# Reading a minibinder's interface with CheY

An alanine on an exposed helix marks the middle of this site on chemotaxis protein CheY from Burkholderiaceae, its small side chain leaving room for bulky partners. The structures and binding effects described here all came from computation rather than experiment.

Target sequence: MQITPVISIVDDDKAVRLALGSLIRSLGWQAHMYESAEEFLSSGQAAHTSCLISDVRMSGMSGIEMHECLRAQGDAPVTIFITAYPTPSLQAKAVSNGALVLLQKPYEPAVMAHWLTVALGNP

Starting minibinder, 93 residues: SDAANELEEERDMSPEEEIARMKRNLKQAEKFYKEVKDLLAKLNKMPSTPKVEKLKAFLKDIMENFKLFSLPNQLYRFMSFFMPEVKRLAAAL

In silico complex, binder last:
């Protein structure tokens, strides 16, 4: 039985979560959705996540703070950050945290699909 | 992915202007939904191949998610994200 990659989505915007869910399923993968960093961390699902897509700025814990926690636990999946407000300092911070890429919202579906393929096609 | 949807709050909108924006966005989202529905209908008349079934599943997924939105501006953003690809697929048929 083939194990289908799971992509976890952490974003407090319902339109973003559902759009990414639809895109991921169209690519043949599973999407698990979370409204907050705290919800994802408490789920215990990081070890079962092939790629994490996370908003940077959320109420409560930020996506970068969440990623730092996951790295400290040794459980950080390959991670794509998304943000409406990229800055050079935020880009540098995402890279120093080991993120695959930081994408500006709105991104084209093809651009996100490309980075998901990179995340999953390069074990 | 239309920037007009996401960042048109640099000045206060009157209640009347906000209602008008919501009505416009709902109307446009419903038009997008009809385009998706029409494309699915065309695919339903085609021979069943893995590619056709995958496209049908994708369009059905969008149509199901459409039903989950109650806020016109969110619905419009969701539909707008997919419509360039839907239109390219429709033109290819």
């Amino acid at each position: 039985m083939q194990i289908t990659p799971v992509i976890s989505i952490v974003d407090d915007d319902k339109a973003v979560r559902l759009a990414l869910g639809s895109l991921i399923r169209s690519l043949g993968w599973q999407a698990h959705m979370y409204e907050s960093a705290e919800e994802f961390l408490s789920s215990g699902q990081a070890a079962h996540t092939s790629c994490l897509i996370s908003d940077v700025r959320m109420s409560g814990m930020s996506g970068i703070e969440m990623h730092e926690c996951l790295r400290a636990q040794g459980d950080a999946p390959v991670t794509i950050f998304i943000t409406a407000y990229p800055t050079p300092s935020l880009q540098a911070k995402a890279v120093s945290n080991g993120a695959l890429v930081l994408l500006q919202k709105p991104y084209e579906p093809a651009v996100m699909a490309h980075w998901l393929t990179v995340a999953l096609g390069n074990p | 992915s239309d920037a007009a949807n996401e960042l048109e709050e640099e000045r206060d909108m009157s209640p009347e202007e906000e209602i008008a924006r919501m009505k416009r966005n709902l109307k446009q989202a419903e038009k997008f939904y009809k385009e998706v529905k029409d494309l699915l209908a065309k695919l339903n008349k085609m021979p069943s191949t893995p590619k056709v079934e995958k496209l049908k599943a994708f369009l059905k997924d969008i149509m199901e998610n459409f039903k989950l939105f109650s806020l016109p501006n969110q619905l419009y953003r969701f539909m707008s994200f997919f419509m360039p690809e839907v239109k390219r697929l429709a033109a290819a048929l």

That alanine is CheY's A19, and in the starting model F78, F81 and F82 of the binder's fourth helix gathered around it. The binder's third helix and the following loop ran along target residues K14, L18, S22, R25 and S26. Each candidate carried one binder mutation and was compared with the incumbent, the best design up to that point.

## 1. D61→Q

Carrying D61→Q, the modelled complex appeared far less stable than the incumbent. From the third helix, D61 had formed a salt bridge with CheY's R25 and a hydrogen bond with its S22. The variant could not be placed reliably. Glutamine is longer and uncharged, so it probably disturbed an arrangement that suited a short carboxylate.

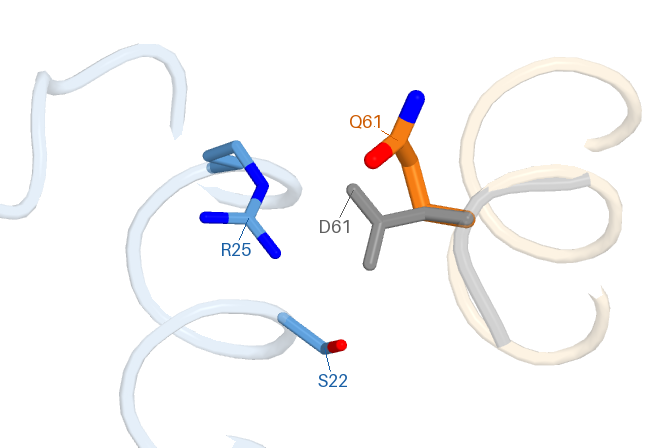
D61→Q laid onto the earlier design's pose beside CheY's S22 and R25, with the old side chain gray, the new one orange and target residues blue. Dashes in these pictures mark polar contacts in a single prediction; the discussion ignores those that don't recur across predictions.

## 2. F78→H

Against CheY, F78→H was predicted to be strongly unfavorable. The phenylalanine had rested on the target's L18 and A19, and with histidine no convincing binding mode emerged. Histidine keeps a flat ring, but its polar nitrogens were presumably a poor match for that hydrocarbon surface.

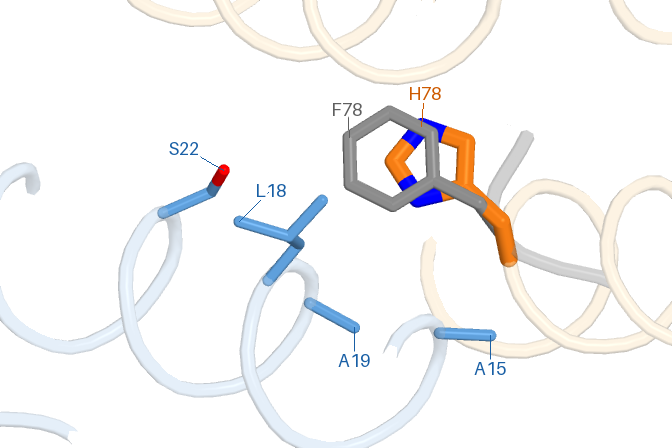
F78→H with CheY's A15, L18, A19 and S22.

## 3. F78→I

The F78→I variant's affinity was estimated to be far below the incumbent's. Again the binder's placement became uncertain. Since isoleucine is thoroughly nonpolar, hydrophobicity alone seemed insufficient: covering CheY's L18 and A19 probably took the reach and broad face of a phenyl ring.

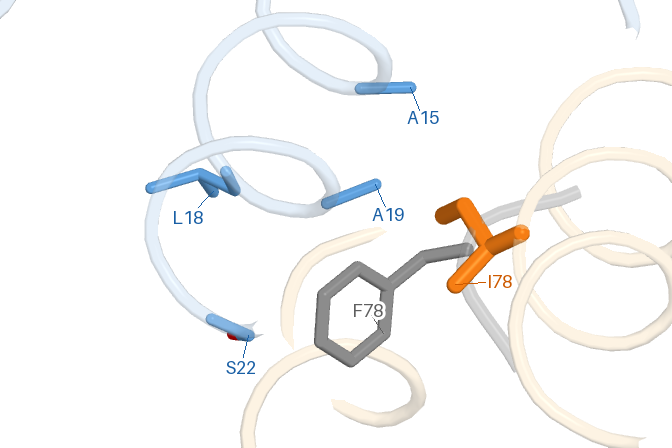
F78→I with CheY's A15, L18, A19 and S22.

## 4. F81→L

With F81→L, predicted affinity fell sharply relative to the incumbent. F81 had spanned the target's A19, Y107 and P109, linking the central helix to a separate stretch of CheY. The variant gave no trustworthy pose, perhaps because the smaller leucine could not bridge those surfaces.

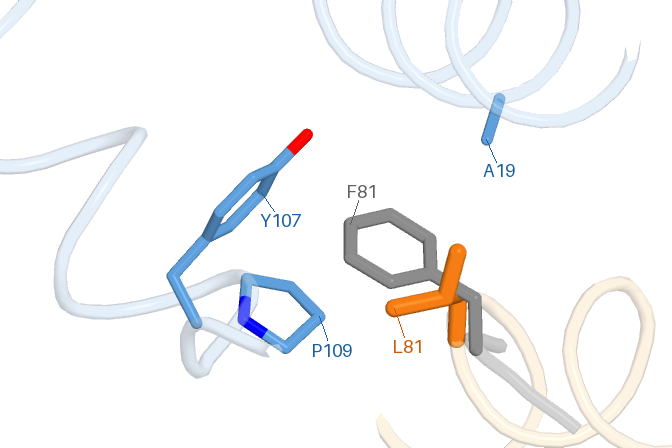
F81→L among CheY's A19, Y107 and P109.

## 5. E18→R

The computed complex carrying E18→R appeared more stable, and this candidate became the incumbent. Neither glutamate nor arginine at this second-helix position kept steady contact with CheY. Elsewhere, the binder's first helix gained hydrogen bonds, from the A3 backbone to target D13 and from N5 to target Y85. The charge reversal may have shifted that helix indirectly, but the contacts did not show how.

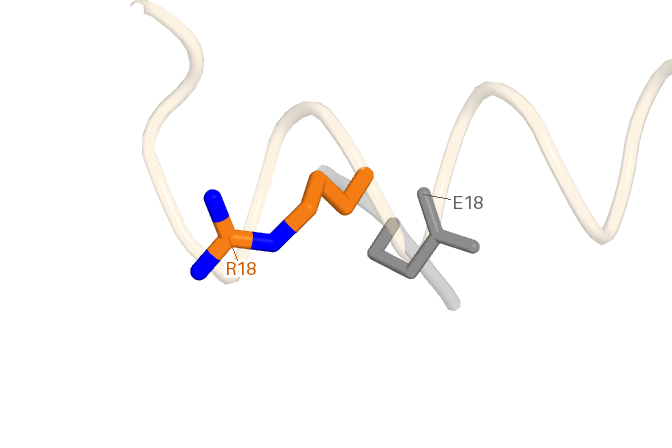
E18→R, with no target residue close enough to be drawn.

## 6. F69→L

F69→L had essentially no predicted effect on binding and was not kept. In the loop after the third helix, leucine lay against CheY's K14, A15 and L18 just as phenylalanine had, suggesting that a ring was dispensable here. Binder S1 also gained hydrogen bonds to target D12 and D55, and binder D2 met V16, without net benefit.

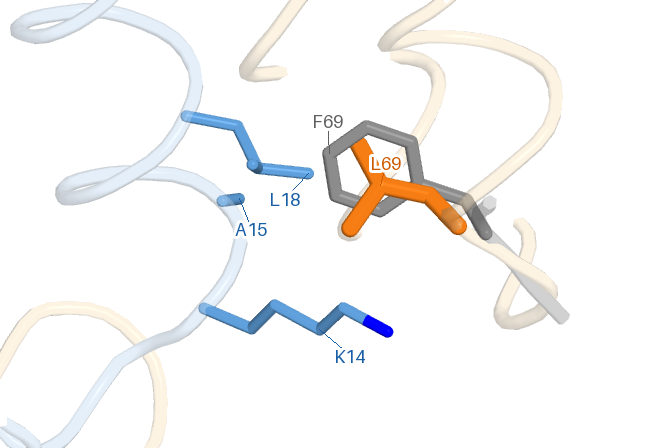
F69→L beside CheY's K14, A15 and L18.

## 7. F69→Y

Estimated affinity for the F69→Y variant was much lower than for the incumbent. Packing against the target's K14, A15 and L18 gave way to an uncertain placement. Tyrosine adds only a hydroxyl, but at the tip of a rigid ring that group may have lacked either room or a hydrogen-bonding partner.

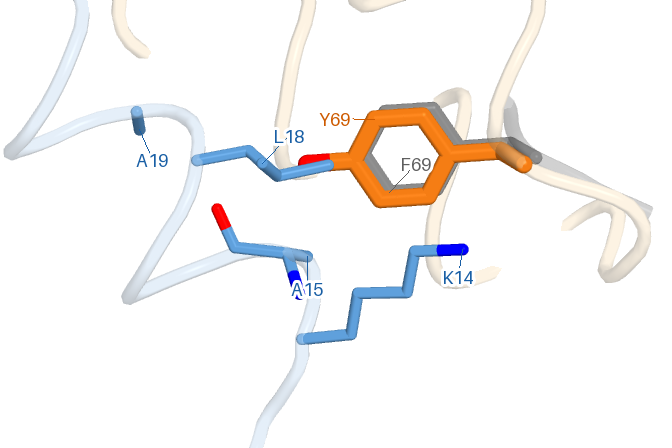
F69→Y beside CheY's K14, A15, L18 and A19.

## 8. L68→D

L68→D greatly lowered predicted affinity relative to the incumbent. At the end of the third helix, aspartate preserved the backbone hydrogen bond to CheY's K14 but lost leucine's packing against L18. No salt bridge to the lysine appeared, so the likely cost was trading a nonpolar contact for an unpaired charge.

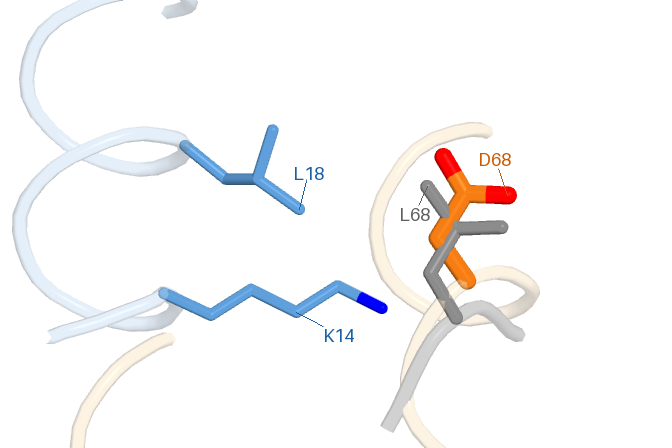
L68→D facing CheY's K14 and L18.

## 9. S1→N

With S1→N, the modelled complex looked less stable than the incumbent. The binder's terminal serine had only grazed CheY's D12, D13, D55, R57 and K105, whereas asparagine hydrogen-bonded to D12 and the backbone of R57. Those added contacts did not explain the decline, though exposed hydrogen bonds often do little more than replace bonds to water.

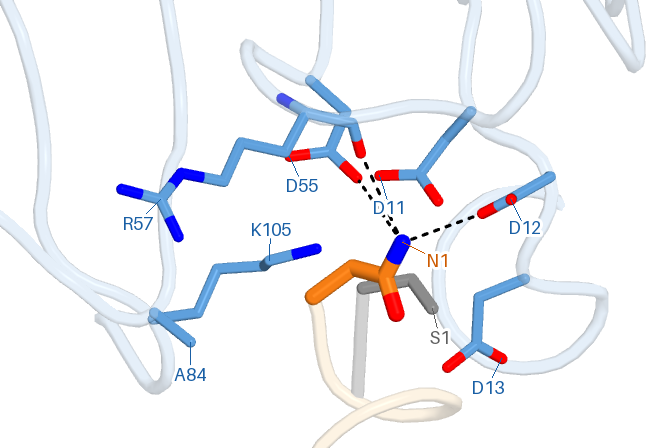
S1→N amid target residues including D12, D13, D55, R57 and K105.

## 10. N5→D

For binding CheY, N5→D was computed to be unfavorable. This first-helix asparagine had hydrogen-bonded to the target's Y85, while aspartate merely leaned against it. Losing the amide donor may have mattered, as may extra negative charge near an acidic part of CheY, where binder D2 now pressed against D13.

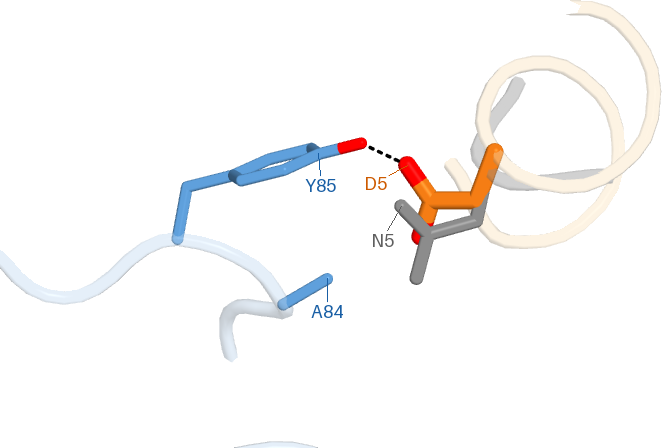
N5→D next to CheY's A84 and Y85.

## 11. L68→V

The L68→V variant was estimated to bind far more weakly than the incumbent. Yet valine kept the backbone hydrogen bond to CheY's K14 and touched both K14 and L18, while binder S1 gained hydrogen bonds to target D12 and R57. The contacts left the loss unexplained. Valine's shorter reach and poorer fit to a helix were plausible causes.

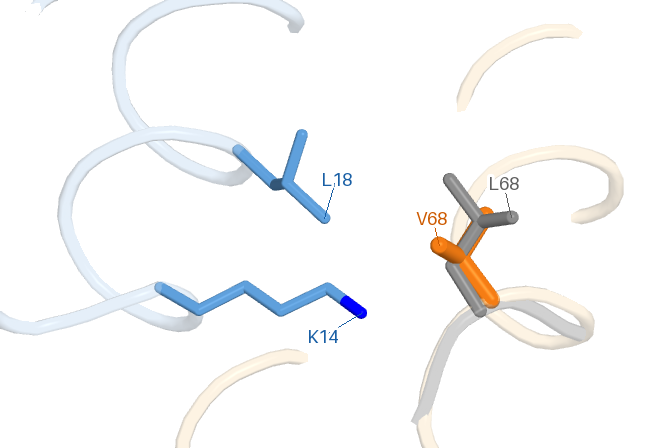
L68→V facing CheY's K14 and L18.

## 12. D2→E

D2→E left predicted affinity about where it was, and the incumbent stayed. In the first helix, glutamate still lay against CheY's K105 and near the like charge of D13, but it lost aspartate's salt bridge to K105. A new hydrogen bond from binder S1 to target D12 may have offset that loss.

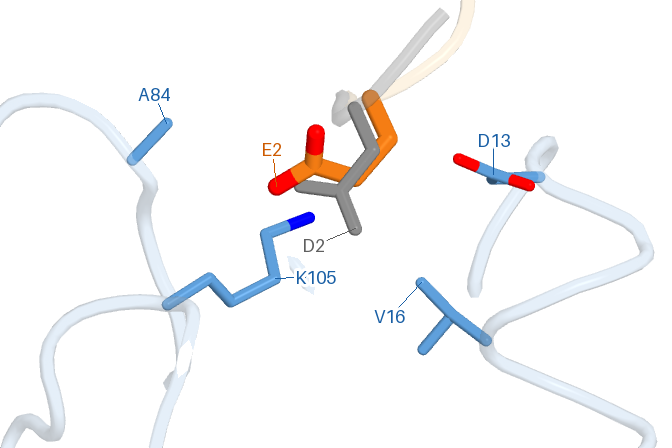
D2→E with CheY's D13, V16, A84 and K105.

## 13. L68→W

Carrying L68→W, the complex was modelled as far less stable than the incumbent. Where leucine had fitted against CheY's L18 and bonded through its backbone to K14, tryptophan yielded no dependable pose. The indole was probably too bulky. Together with aspartate and valine, it suggested a position selective for shape as well as nonpolar character.

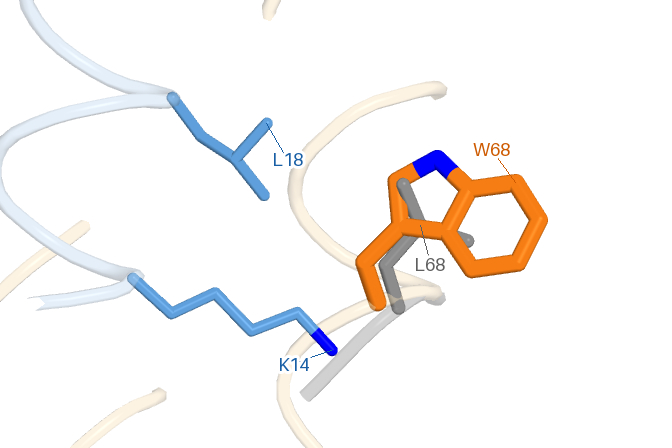
L68→W laid onto the earlier design's pose beside CheY's K14 and L18.

## 14. F82→L

F82→L was predicted to be favorable, and it joined E18→R in a new incumbent. The fourth-helix phenylalanine had contacted CheY's A19, S22 and L23, and leucine kept A19 and S22. Meanwhile binder F58 settled against target S22, D2 against V16, and S1 hydrogen-bonded to D12. The smaller side chain may have let its neighbors seat more closely, although those S1 and D2 contacts had appeared before without benefit.

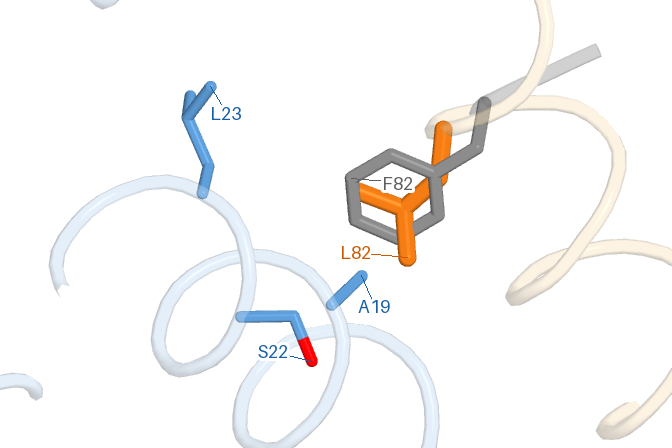
F82→L against CheY's A19, S22 and L23.

## 15. F69→Q

The F69→Q variant's estimated affinity was close to the new incumbent's, and it was not retained. Glutamine kept contact with CheY's L18 but gave up K14 and A15. Binder Q74 picked up A15, perhaps compensating, while N65 lost its hydrogen bond to target S22. Polarity itself thus seemed tolerable here, pointing to tyrosine's rigid bulk as its likelier problem.

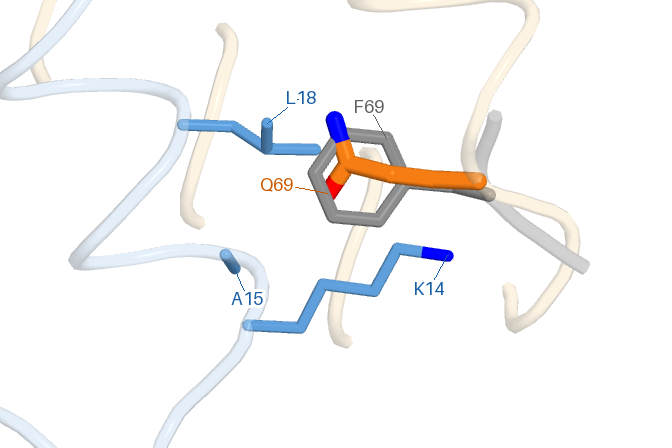
F69→Q beside CheY's K14, A15 and L18.

## 16. K54→G

K54→G neither raised nor lowered computed affinity appreciably, so the incumbent stood. This third-helix lysine had only brushed CheY's S26, and glycine made no lasting contact. There was apparently little to lose at this edge, and glycine's tendency to loosen helices brought no evident penalty.

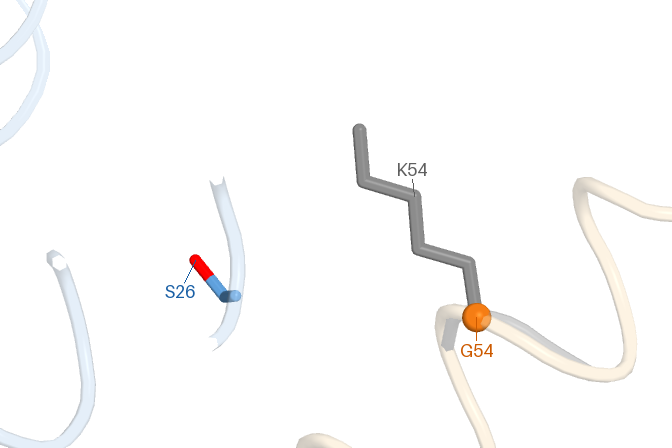
K54→G near CheY's S26.

## 17. N5→D

With N5→D, now on the background containing L82, the modelled complex appeared about as stable as the incumbent, which was kept. Asparagine's hydrogen bond and packing with CheY's Y85 dwindled to glancing contacts with A84, Y85 and K105. Since the same mutation had been unfavorable earlier, that hydrogen bond's value seemed to depend on the rest of the interface.

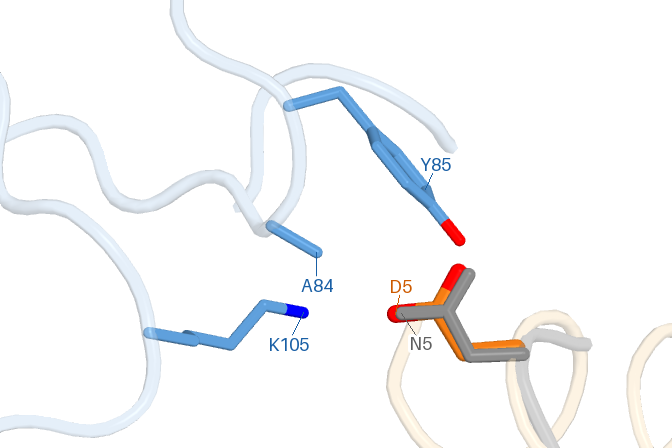
N5→D next to CheY's A84, Y85 and K105.

## 18. E8→Q

E8→Q had no appreciable predicted effect on binding and was not adopted. The first-helix glutamate had only skimmed CheY's Y85, and glutamine held no steady contact, so the charge probably contributed little at this margin.

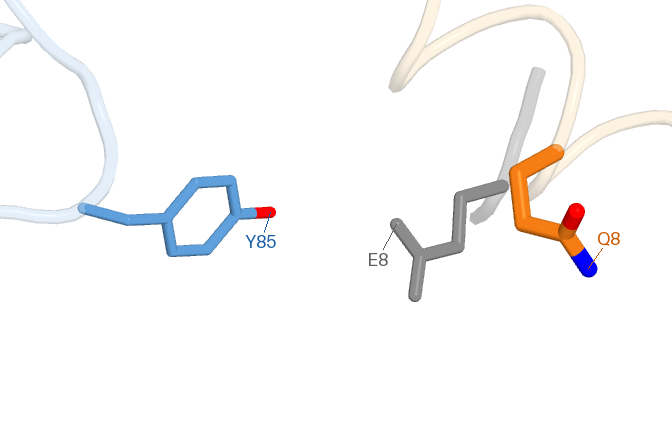
E8→Q near CheY's Y85.

## The best design and what CheY favors

The best design carried E18→R and F82→L, and was predicted to bind far better than the start.

Final sequence: SDAANELEEERDMSPEERIARMKRNLKQAEKFYKEVKDLLAKLNKMPSTPKVEKLKAFLKDIMENFKLFSLPNQLYRFMSFLMPEVKRLAAAL

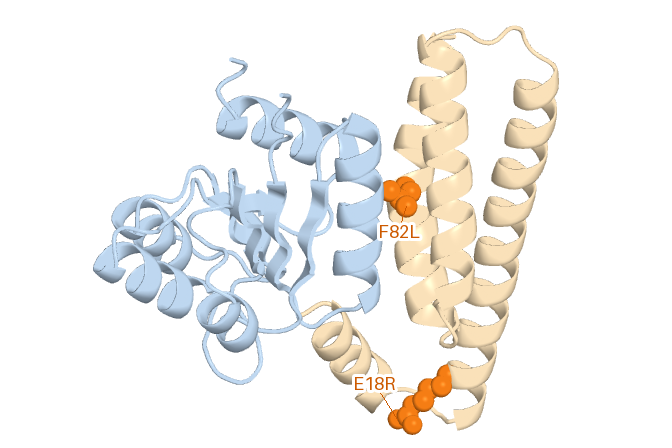
The whole final complex, with CheY pale blue, the binder pale orange and the side chains that differ from the start as orange spheres.

The predictions favored a closely fitted nonpolar surface over CheY's L18 and A19. On the binder, that meant phenylalanine at 78, another at 81 reaching across to target Y107 and P109, and leucine at 68 and 82. Beside this core they favored aspartate at 61, paired with the target's S22 and R25. Away from the interface, arginine was preferred to glutamate at binder position 18, for reasons that remained unclear.

The binder's rim was more forgiving. Position 69 accepted phenylalanine, leucine or glutamine, and the mutations at 2, 8 and 54 made little predicted difference, while serine at 1 and asparagine at 5 were the safer choices. The predictions argued most strongly against glutamine at 61, smaller replacements for the rings at 78 and 81, tyrosine at 69, and a charged, shorter or much bulkier side chain at 68.